Designing a minibinder for a dirigent protein

The target is a dirigent protein from Pentapetalae, or possibly one domain of it: MHDWETGANVTAIPIAGLPKKPWAVGRFATIIDIDDALPETIVRNSAQIGRAQGIYVNSALDGSDLHFLMSVVFTNKQYNGSSLEIQGADRVFNKYREVSVVSGTGMFRPVSPGYAILEPVYLDLPVSNAIIRWNVTVLHY

The starting binder: SEPFMRTRVYLSRAREGRDPQGRPVLTLRLYMLLFLVTDDEEPEVEDRMHAILERIVAADEAAE

Predicted complex (target, then binder):
Amino acid sequence: MHDWETGANVTAIPIAGLPKKPWAVGRFATIIDIDDALPETIVRNSAQIGRAQGIYVNSALDGSDLHFLMSVVFTNKQYNGSSLEIQGADRVFNKYREVSVVSGTGMFRPVSPGYAILEPVYLDLPVSNAIIRWNVTVLHY
Amino acid sequence: SEPFMRTRVYLSRAREGRDPQGRPVLTLRLYMLLFLVTDDEEPEVEDRMHAILERIVAADEAAE
């Protein structure tokens, strides 16, 4: 896993899309591969507690919907080696969306699914910039 | 160069508690940043997006 923090080899890259079309995140059939460090806090240089890894797919013919298939894998002291497995579709421009936490591993066994509520808390539609807040709830025995 | 989508994910809170049925739960709050950039503009756009994030997180925490 290299080149996450540089130019075109960043931690979120298109890996598939429509033939003879740019593979933009807002275009049907674009698949983006993701491997992002997960900092402990919103401070950019804070210690990493894990990684968010997986894909999202534009699965809407009009381009308005992203489907996530992602793992949040922890490397911090409390949850090291455990993961949360997330799946669901988000209509990027709607007020609230829900996706599933379909399973967990390690300390998040047994598999009782949770959920995540997604809210777009910042949208700059002309430039396709957004901030999505996730409130995740999982059963944690 | 061609624009690409950058994603950043930040954890802001992890809390153990119970749901309304008394079951033990973990709650997490994450912020996912999505921004479209070219290589040349990425540092400036990321800095702007992070500054916006900081304001949002501060407002969210004040509302709690």
């Amino acid at each position: 896993m290299h080149d996450w923090e540089t130019g075109a080899n960043v931690t979120a890259i298109p890996i598939a899309g429509l033939p003879k079309k740019p593979w933009a995140v807002g275009r049907f059939a674009t698949i983006i591969d993701i491997d992002d460090a997960l900092p402990e806090t919103i401070v950019r240089n804070s210690a990493q507690i894990g990684r968010a890894q997986g894909i999202y797919v534009n699965s809407a013919l009009d381009g308005s919907d992203l489907h996530f298939l992602m793992s949040v894998v922890f490397t911090n002291k409390q949850y090291n080696g455990s993961s949360l497995e997330i799946q669901g579709a988000d209509r990027v421009f709607n007020k609230y969306r829900e996706v599933s936490v379909v399973s967990g591993t390690g300390m998040f066994r047994p598999v009782s699914p949770g959920y995540a509520i997604l809210e777009p808390v910042y949208l700059d539609l002309p430039v396709s910039n957004a901030i999505i807040r996730w409130n995740v709830t999982v059963l944690h025995y | 160069s061609e624009p690409f989508m950058r994603t950043r994910v930040y954890l802001s809170r992890a809390r153990e508690g119970r749901d309304p049925q008394g079951r033990p739960v973990l709650t997490l709050r994450l912020y996912m940043l999505l921004f479209l950039v070219t290589d040349d503009e990425e540092p400036e756009v990321e800095d702007r997006m992070h500054a916006i994030l900081e304001r949002i997180v501060a407002a969210d925490e004040a509302a709690e």

All structures and outcomes here are model-based predictions, and none has been checked in the laboratory.

What do E16L, D39P and D40E do to the starting design? Glu16, on the binder's first strand, hydrogen-bonds to target Gln78 and rests against His140, while Asp39 and Asp40 in the helix hardly reach the target. Predicted binding is essentially unchanged, so the starting design remains the current lead. Leu16 keeps the His140 contact without the hydrogen bond, which suggests that bond is dispensable.

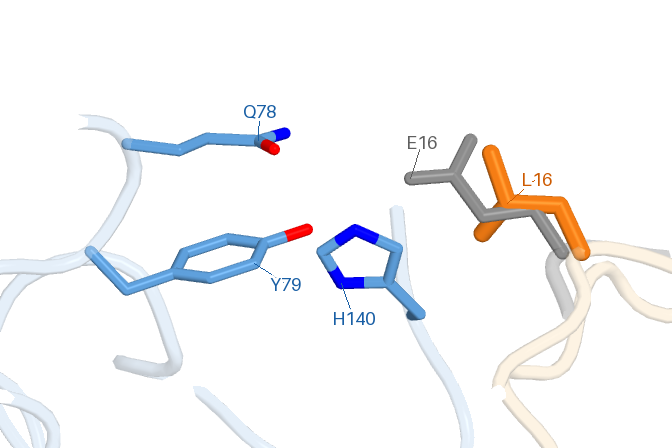
E16L beside Gln78, Tyr79 and His140, with the old side chain gray, the new one orange and target residues blue. Here and below, any dashes link polar atoms that lie close in one sampled model; the discussion ignores those that don't recur across predictions.

How does the binder respond to P24H with D60G? Pro24, on the second strand, pairs its backbone with target His140 and touches Tyr141; helix residue Asp60 forms a salt bridge with target Arg133. The pair is predicted to boost binding, and this design becomes the current lead. His24 makes the same contacts as proline, and Gly60 makes none. Binder Leu11 gains a backbone bond to target Pro39, but the contacts do not show which change helps.

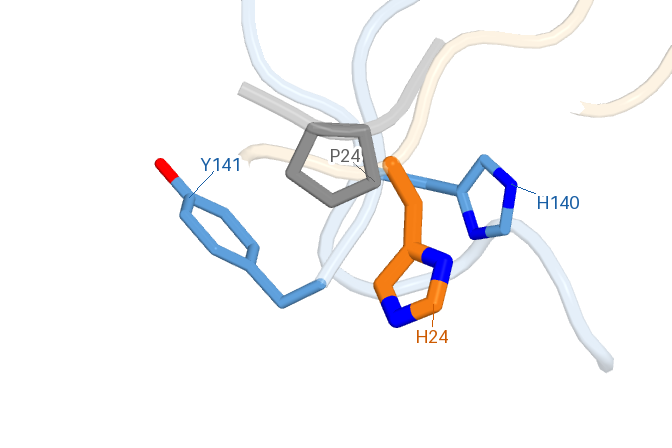
P24H with target His140 and Tyr141.

What about E16P, V25K and M49L? Binder Glu16 now hydrogen-bonds to target Tyr79 and His140, second-strand Val25 touches Leu139, and helix residue Met49 lies against Tyr122, Asn129, Ala130 and Ile131. The design ties with the current lead in silico and is set aside. Pro16 loses contact, Lys25 adds target Thr137, and Leu49 gives up only Ala130. These small gains and losses may cancel.

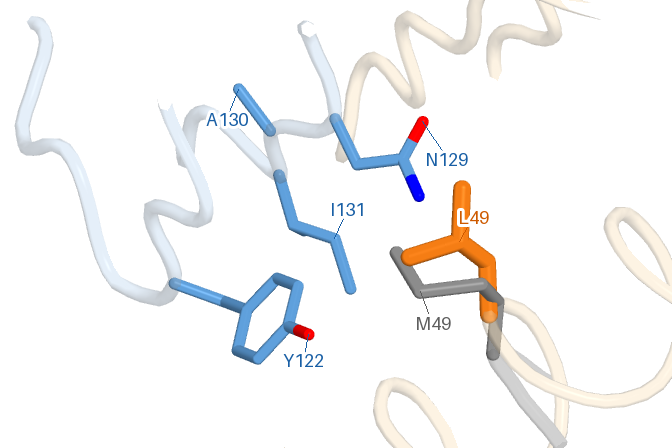
M49L with target Tyr122, Asn129, Ala130 and Ile131.

How do L26I, L28Q and L34F fare on the second strand? These leucines make backbone bonds to target Val138, Val136 and Ala130, respectively, and Leu26 also touches Phe108. The design underperforms in silico and is dropped. The backbone bonds survive, and Phe34 reaches target Tyr56 and Ile132, but Ile26 exchanges Phe108 for His140. That loss, or placing polar Gln28 in hydrophobic surroundings, could account for the result.

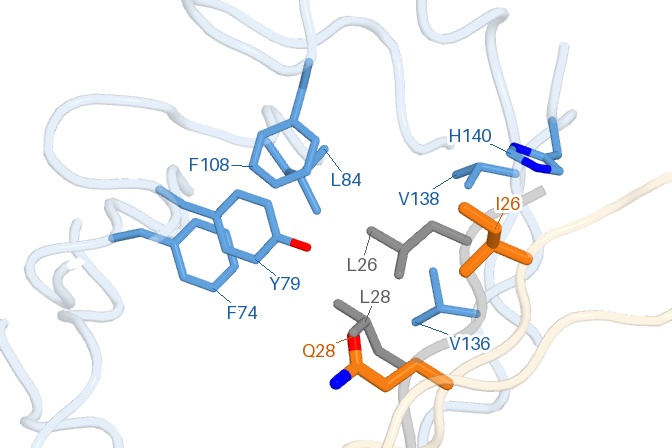
L26I and L28Q with target Phe74, Tyr79, Leu84, Phe108, Val136, Val138 and His140.

What follows from A14S, L36W and V37A? Leu36, late in the second strand, touches target Ser128 and bonds through its backbone to Asn129; binder Ala14 and Val37 have no lasting contacts. Computed binding holds level, and the current lead stays. Trp36 keeps leucine's contacts and adds the target's Val25, so there seems to be room for a large ring, with no evident reward.

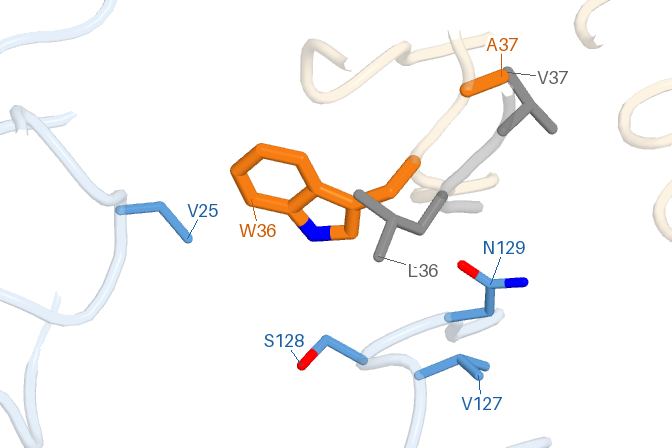
L36W and V37A with target Val25, Val127, Ser128 and Asn129.

What happens with E46M and I56V in the helix? Glu46 only grazes target Arg44, and Ile56 sits against Val121. Together they are predicted to diminish binding, and neither is kept. Met46 makes a backbone bond to Arg44 and Val56 still meets Val121, but binder Tyr10 loses Arg44. Removing a negative charge near that arginine, or shrinking a hydrophobic side chain, may loosen the fit.

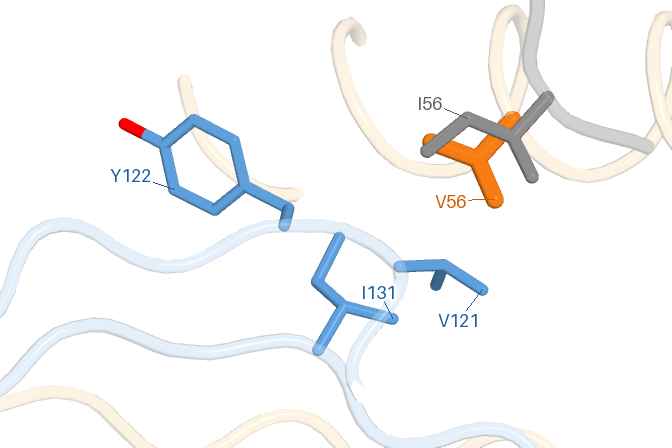
I56V with target Val121, Tyr122 and Ile131.

Do R23I and L30M make a difference? On the second strand, Arg23 lies against target Leu139, while Leu30 touches Trp134 and pairs with its backbone. No real shift in binding is predicted, so the current lead stands. Ile23 adds target Tyr141 and Met30 adds Leu38. Methionine, hydrophobic and flexible, appears to be a fair substitute for leucine here.

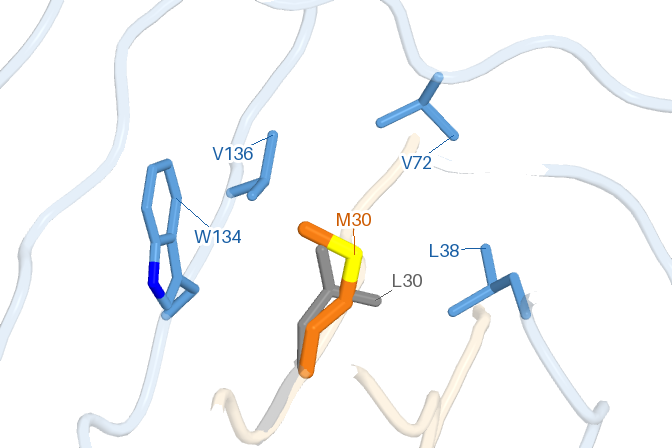
L30M with target Leu38, Val72, Trp134 and Val136.

Where do L28Y and L33V take the design? On the second strand, Leu28 pairs with the backbone of target Val136, and Leu33 rests on Ile131. This version underperforms the current lead in silico and is discarded. Tyr28 now presses against Val136 and Val33 retains Ile131, yet binder Leu11 loses target Pro39 and Glu40. The larger ring may displace the neighboring strand, though the shorter Val33 could also contribute.

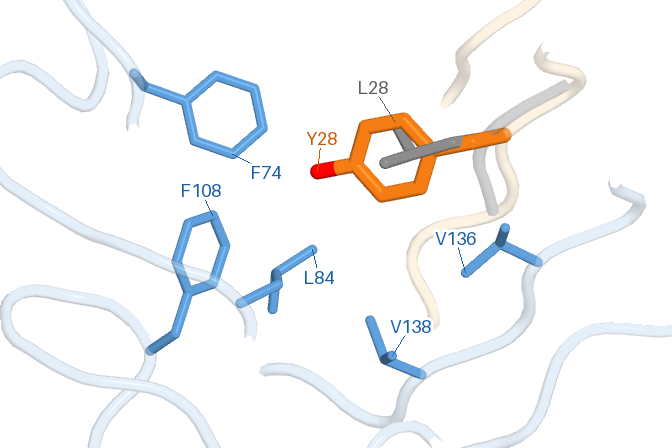
L28Y with target Phe74, Leu84, Phe108, Val136 and Val138.

What is the effect of R29Y, D47K and E54L? Second-strand Arg29 hydrogen-bonds to target Asn135 and lies against the like-charged Arg133. In the helix, Asp47 forms a salt bridge with target Arg44, and Glu54 brushes Ile42. Binding is predicted to diminish, so all are left behind. Tyr29 touches Asn135 without a hydrogen bond, Lys47 loses contact, and Leu54 settles on Ile42. The lost polar interactions may outweigh any relief of repulsion, even though binder Glu46 takes up a bridge to Arg44.

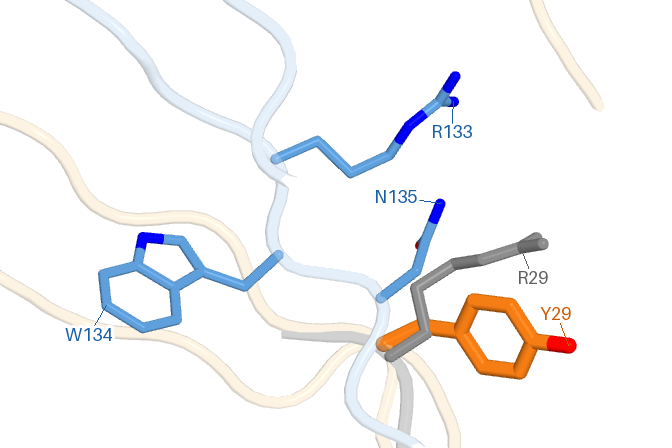
R29Y with target Arg133, Trp134 and Asn135.

How does L36A do alongside V57I? Binder Leu36 contacts target Ser128 and Asn129, and Val57 in the helix touches Ile42. In silico the design underperforms, leaving the current lead in place. Ala36 keeps the backbone bond to Asn129 but no longer reaches Ser128, while Ile57 still meets Ile42. Since tryptophan is tolerated at 36, that position may need some bulk, although V57I cannot be ruled out.

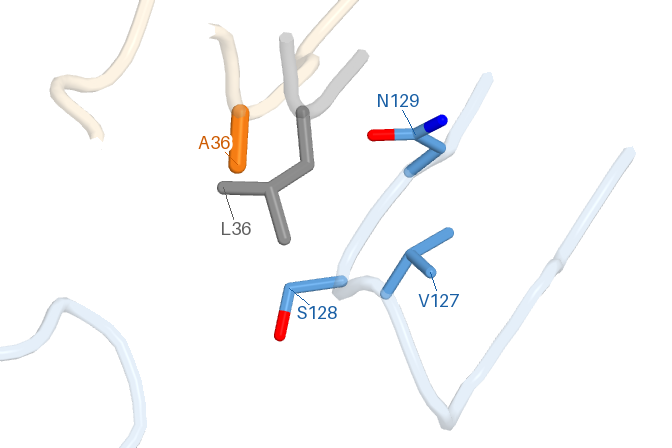
L36A with target Val127, Ser128 and Asn129.

What if the second strand takes L28F and L30K? Leu28 and Leu30 pair with the backbones of target Val136 and Trp134, and Leu30 also leans on the tryptophan. The changes are predicted to diminish binding sharply and are rejected. Phe28 reaches target Leu84 and Val136, and Lys30 keeps leucine's contacts, but binder Tyr10 and Leu11 lose their hold on target Arg44, Pro39 and Glu40. Burying a charge where methionine is acceptable is a likely cost, and the ring at 28 may add crowding.

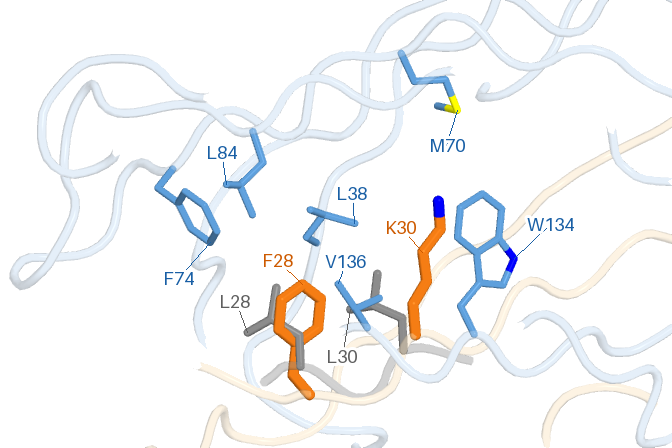
L28F and L30K with target Leu38, Met70, Phe74, Leu84, Trp134 and Val136.

What comes of H24P with M32F? Binder His24 contacts target His140 and Tyr141; Met32, on the same strand, pairs with the backbone of Ile132 and touches Trp134. The design is on a par with the current lead in silico and is not adopted. Pro24 preserves histidine's contacts, and Phe32 adds target Met70. Either both changes matter little or they offset each other.

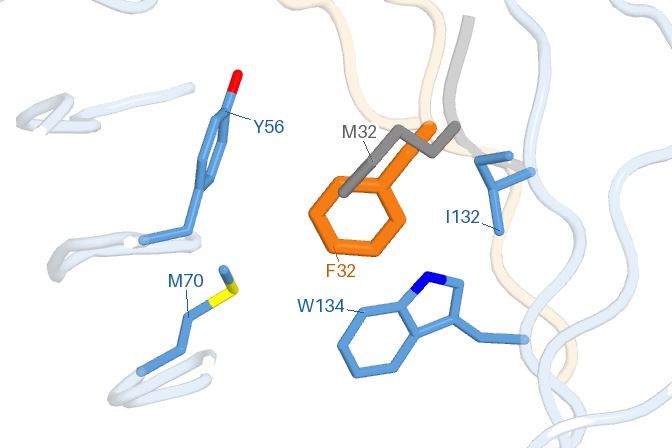
M32F with target Tyr56, Met70, Ile132 and Trp134.

And if M32F comes with T7H and V25R? First-strand Thr7 touches target Asp36, binder Val25 touches Leu139, and Met32 contacts Ile132 and Trp134. This design outperforms in silico and takes over as the current lead. His7 hydrogen-bonds to Asp36, lies against target Ala12 and Tyr56, and makes a backbone bond to Thr11. Arg25 adds Thr137, and Phe32 adds Met70. Histidine's ability both to pack and to bond with an acid is a plausible cause, but it is not tested alone.

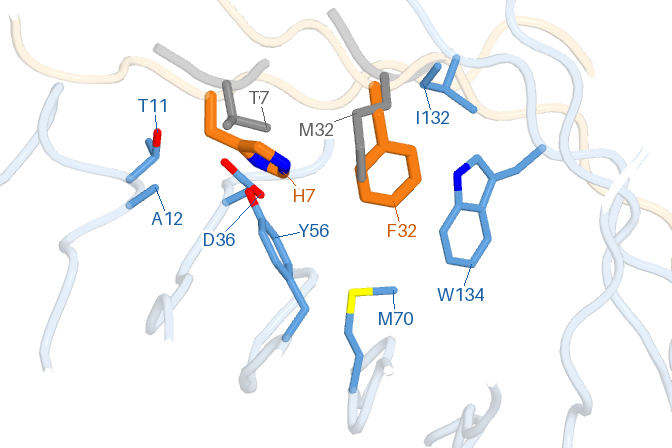
M32F and T7H with target Thr11, Ala12, Asp36, Tyr56, Met70, Ile132 and Trp134.

How do L11V, F32I and E42F compare? First-strand Leu11 touches target Glu40 and bonds to the backbone of Ile42, Phe32 lies against Met70 and Trp134, and helix residue Glu42 is free of the target. Predicted binding stays about the same, as does the current lead. Val11 bonds instead to target Pro39 and Thr41 and reaches Ile49, Ile32 loses Met70, and Phe42 meets Asn9. Smaller aliphatic side chains seem acceptable at 11 and 32.

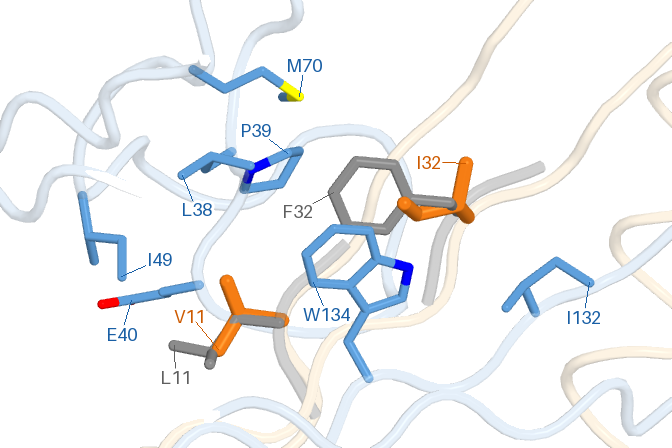
L11V and F32I with target Leu38, Pro39, Glu40, Ile49, Met70, Ile132 and Trp134.

What do R6L, L11F and L53Q bring? On the first strand, Arg6 skims target Trp4, Asn9 and Thr11, and Leu11 contacts Glu40 and Ile42; helix residue Leu53 sits against Ile42 and Ile131. The design underperforms by a wide margin in silico and is abandoned. Leu6 finds Trp4, but Phe11 loses the backbone bond to Ile42 while reaching Ile49, and Gln53 loses Ile131. A polar group between two isoleucines and a bulky ring at 11 are both plausible culprits.

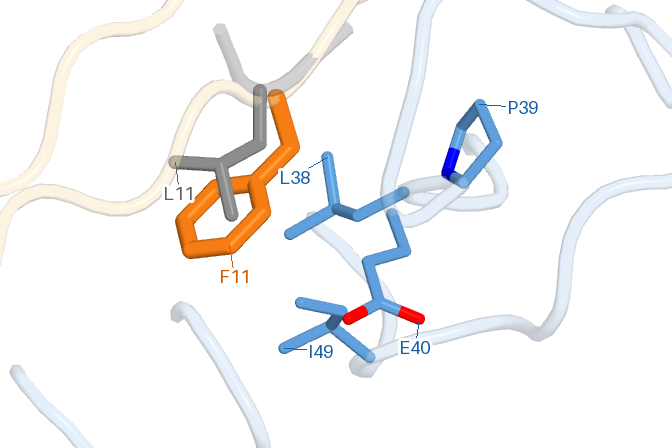
L11F with target Leu38, Pro39, Glu40 and Ile49.

Do F32M and D39P shift anything? Binder Phe32 touches target Met70 and Trp134, and Asp39 in the helix now hydrogen-bonds to His2. The prediction is for little change in binding, and the current lead is retained. Met32 keeps Trp134 and swaps Met70 for Tyr56 and Phe68, while Pro39 loses contact. Position 32 appears to accept several hydrophobic shapes, and the His2 bond seems minor.

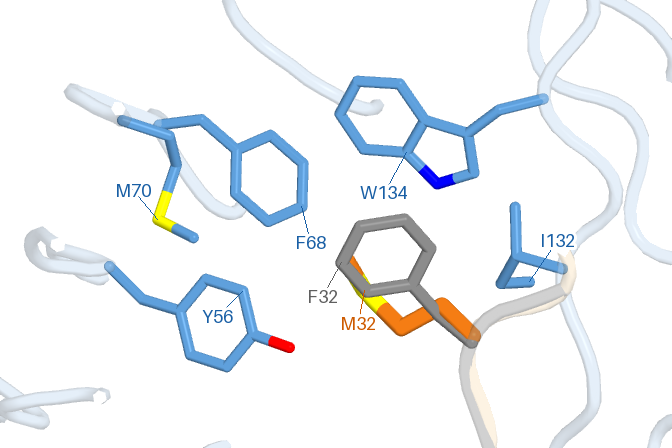
F32M with target Tyr56, Phe68, Met70, Ile132 and Trp134.

What happens when H7T, H24P and F32M restore three starting residues? Binder His7 engages target Thr11, Ala12, Asp36 and Tyr56; His24 contacts His140 and Tyr141; and Phe32 touches Met70 and Trp134. The reversal is predicted to diminish binding and is not kept. Thr7 loses Ala12, Tyr56 and the hydrogen bond to Asp36, Pro24 loses Tyr141, and Met32 loses Met70. The other two reversions each appear in a neutral design, which points tentatively to His7.

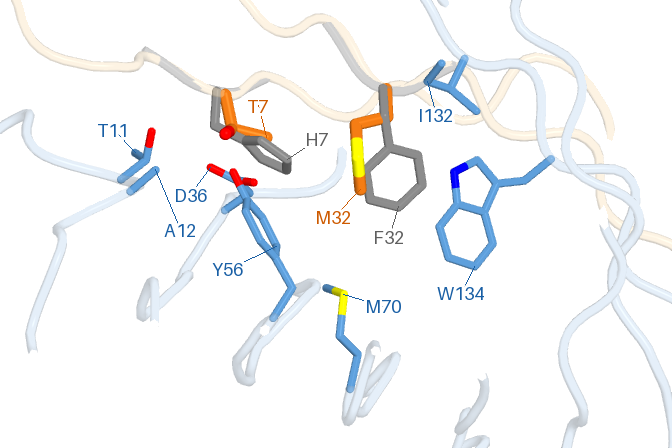
H7T and F32M with target Thr11, Ala12, Asp36, Tyr56, Met70, Ile132 and Trp134.

How does L11F behave when paired with H24P? Binder Leu11 contacts target Glu40 and Ile42, and His24 rests on His140 and Tyr141. The design underperforms in silico, so the current lead holds. Phe11 reaches target Leu38 and Ile49, and its backbone bond moves from Ile42 to Pro39. Pro24 keeps only its backbone pairing, and binder Tyr31 loses target Val121, Ile131 and Arg133. Both designs with Phe11 fall behind, suggesting the ring is too large, though Pro24 may contribute.

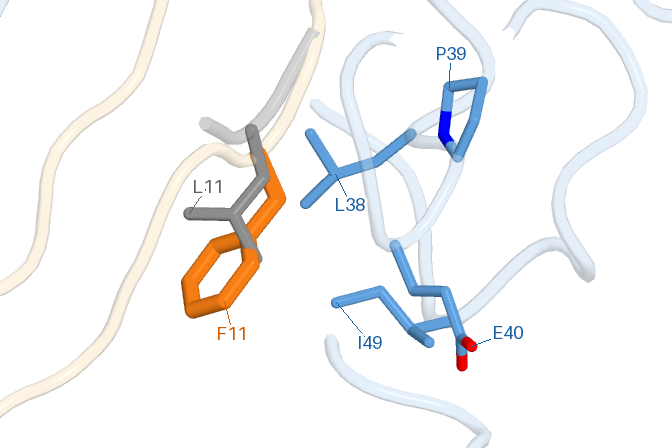
L11F with target Leu38, Pro39, Glu40 and Ile49.

The best design overall carries T7H, P24H, V25R, M32F and D60G. It far outperforms the starting design in silico, with a confidently predicted interface: SEPFMRHRVYLSRAREGRDPQGRHRLTLRLYFLLFLVTDDEEPEVEDRMHAILERIVAAGEAAE

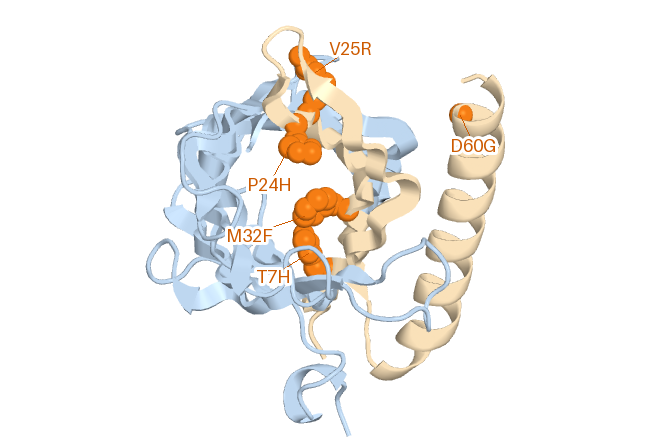
The final complex, with the target pale blue, the binder pale orange and side chains that differ from the start as orange spheres.

So what does this target want from a binder? The predictions favor a strand, binder positions 24 to 36, that pairs backbone to backbone with the target from His140 to Ala130. Along it they favor leucine at 26 and 28, leucine or methionine at 30, a hydrophobic residue at 32 and some bulk at 36. On the first strand, they favor histidine at 7 beside target Asp36 and leucine or valine at 11. In the helix, they favor hydrophobic residues at 49, 53 and 56 against target Ile42, Val121, Tyr122 and Ile131, with acidic residues near Arg44.

Binder positions 16, 23 and 39 look forgiving. The predictions argue against glutamine or aromatic rings at 28, lysine at 30 or 47, phenylalanine at 11 and glutamine at 53. Because every design combines changes, these preferences are inferences, and extra contacts alone often bring no predicted gain.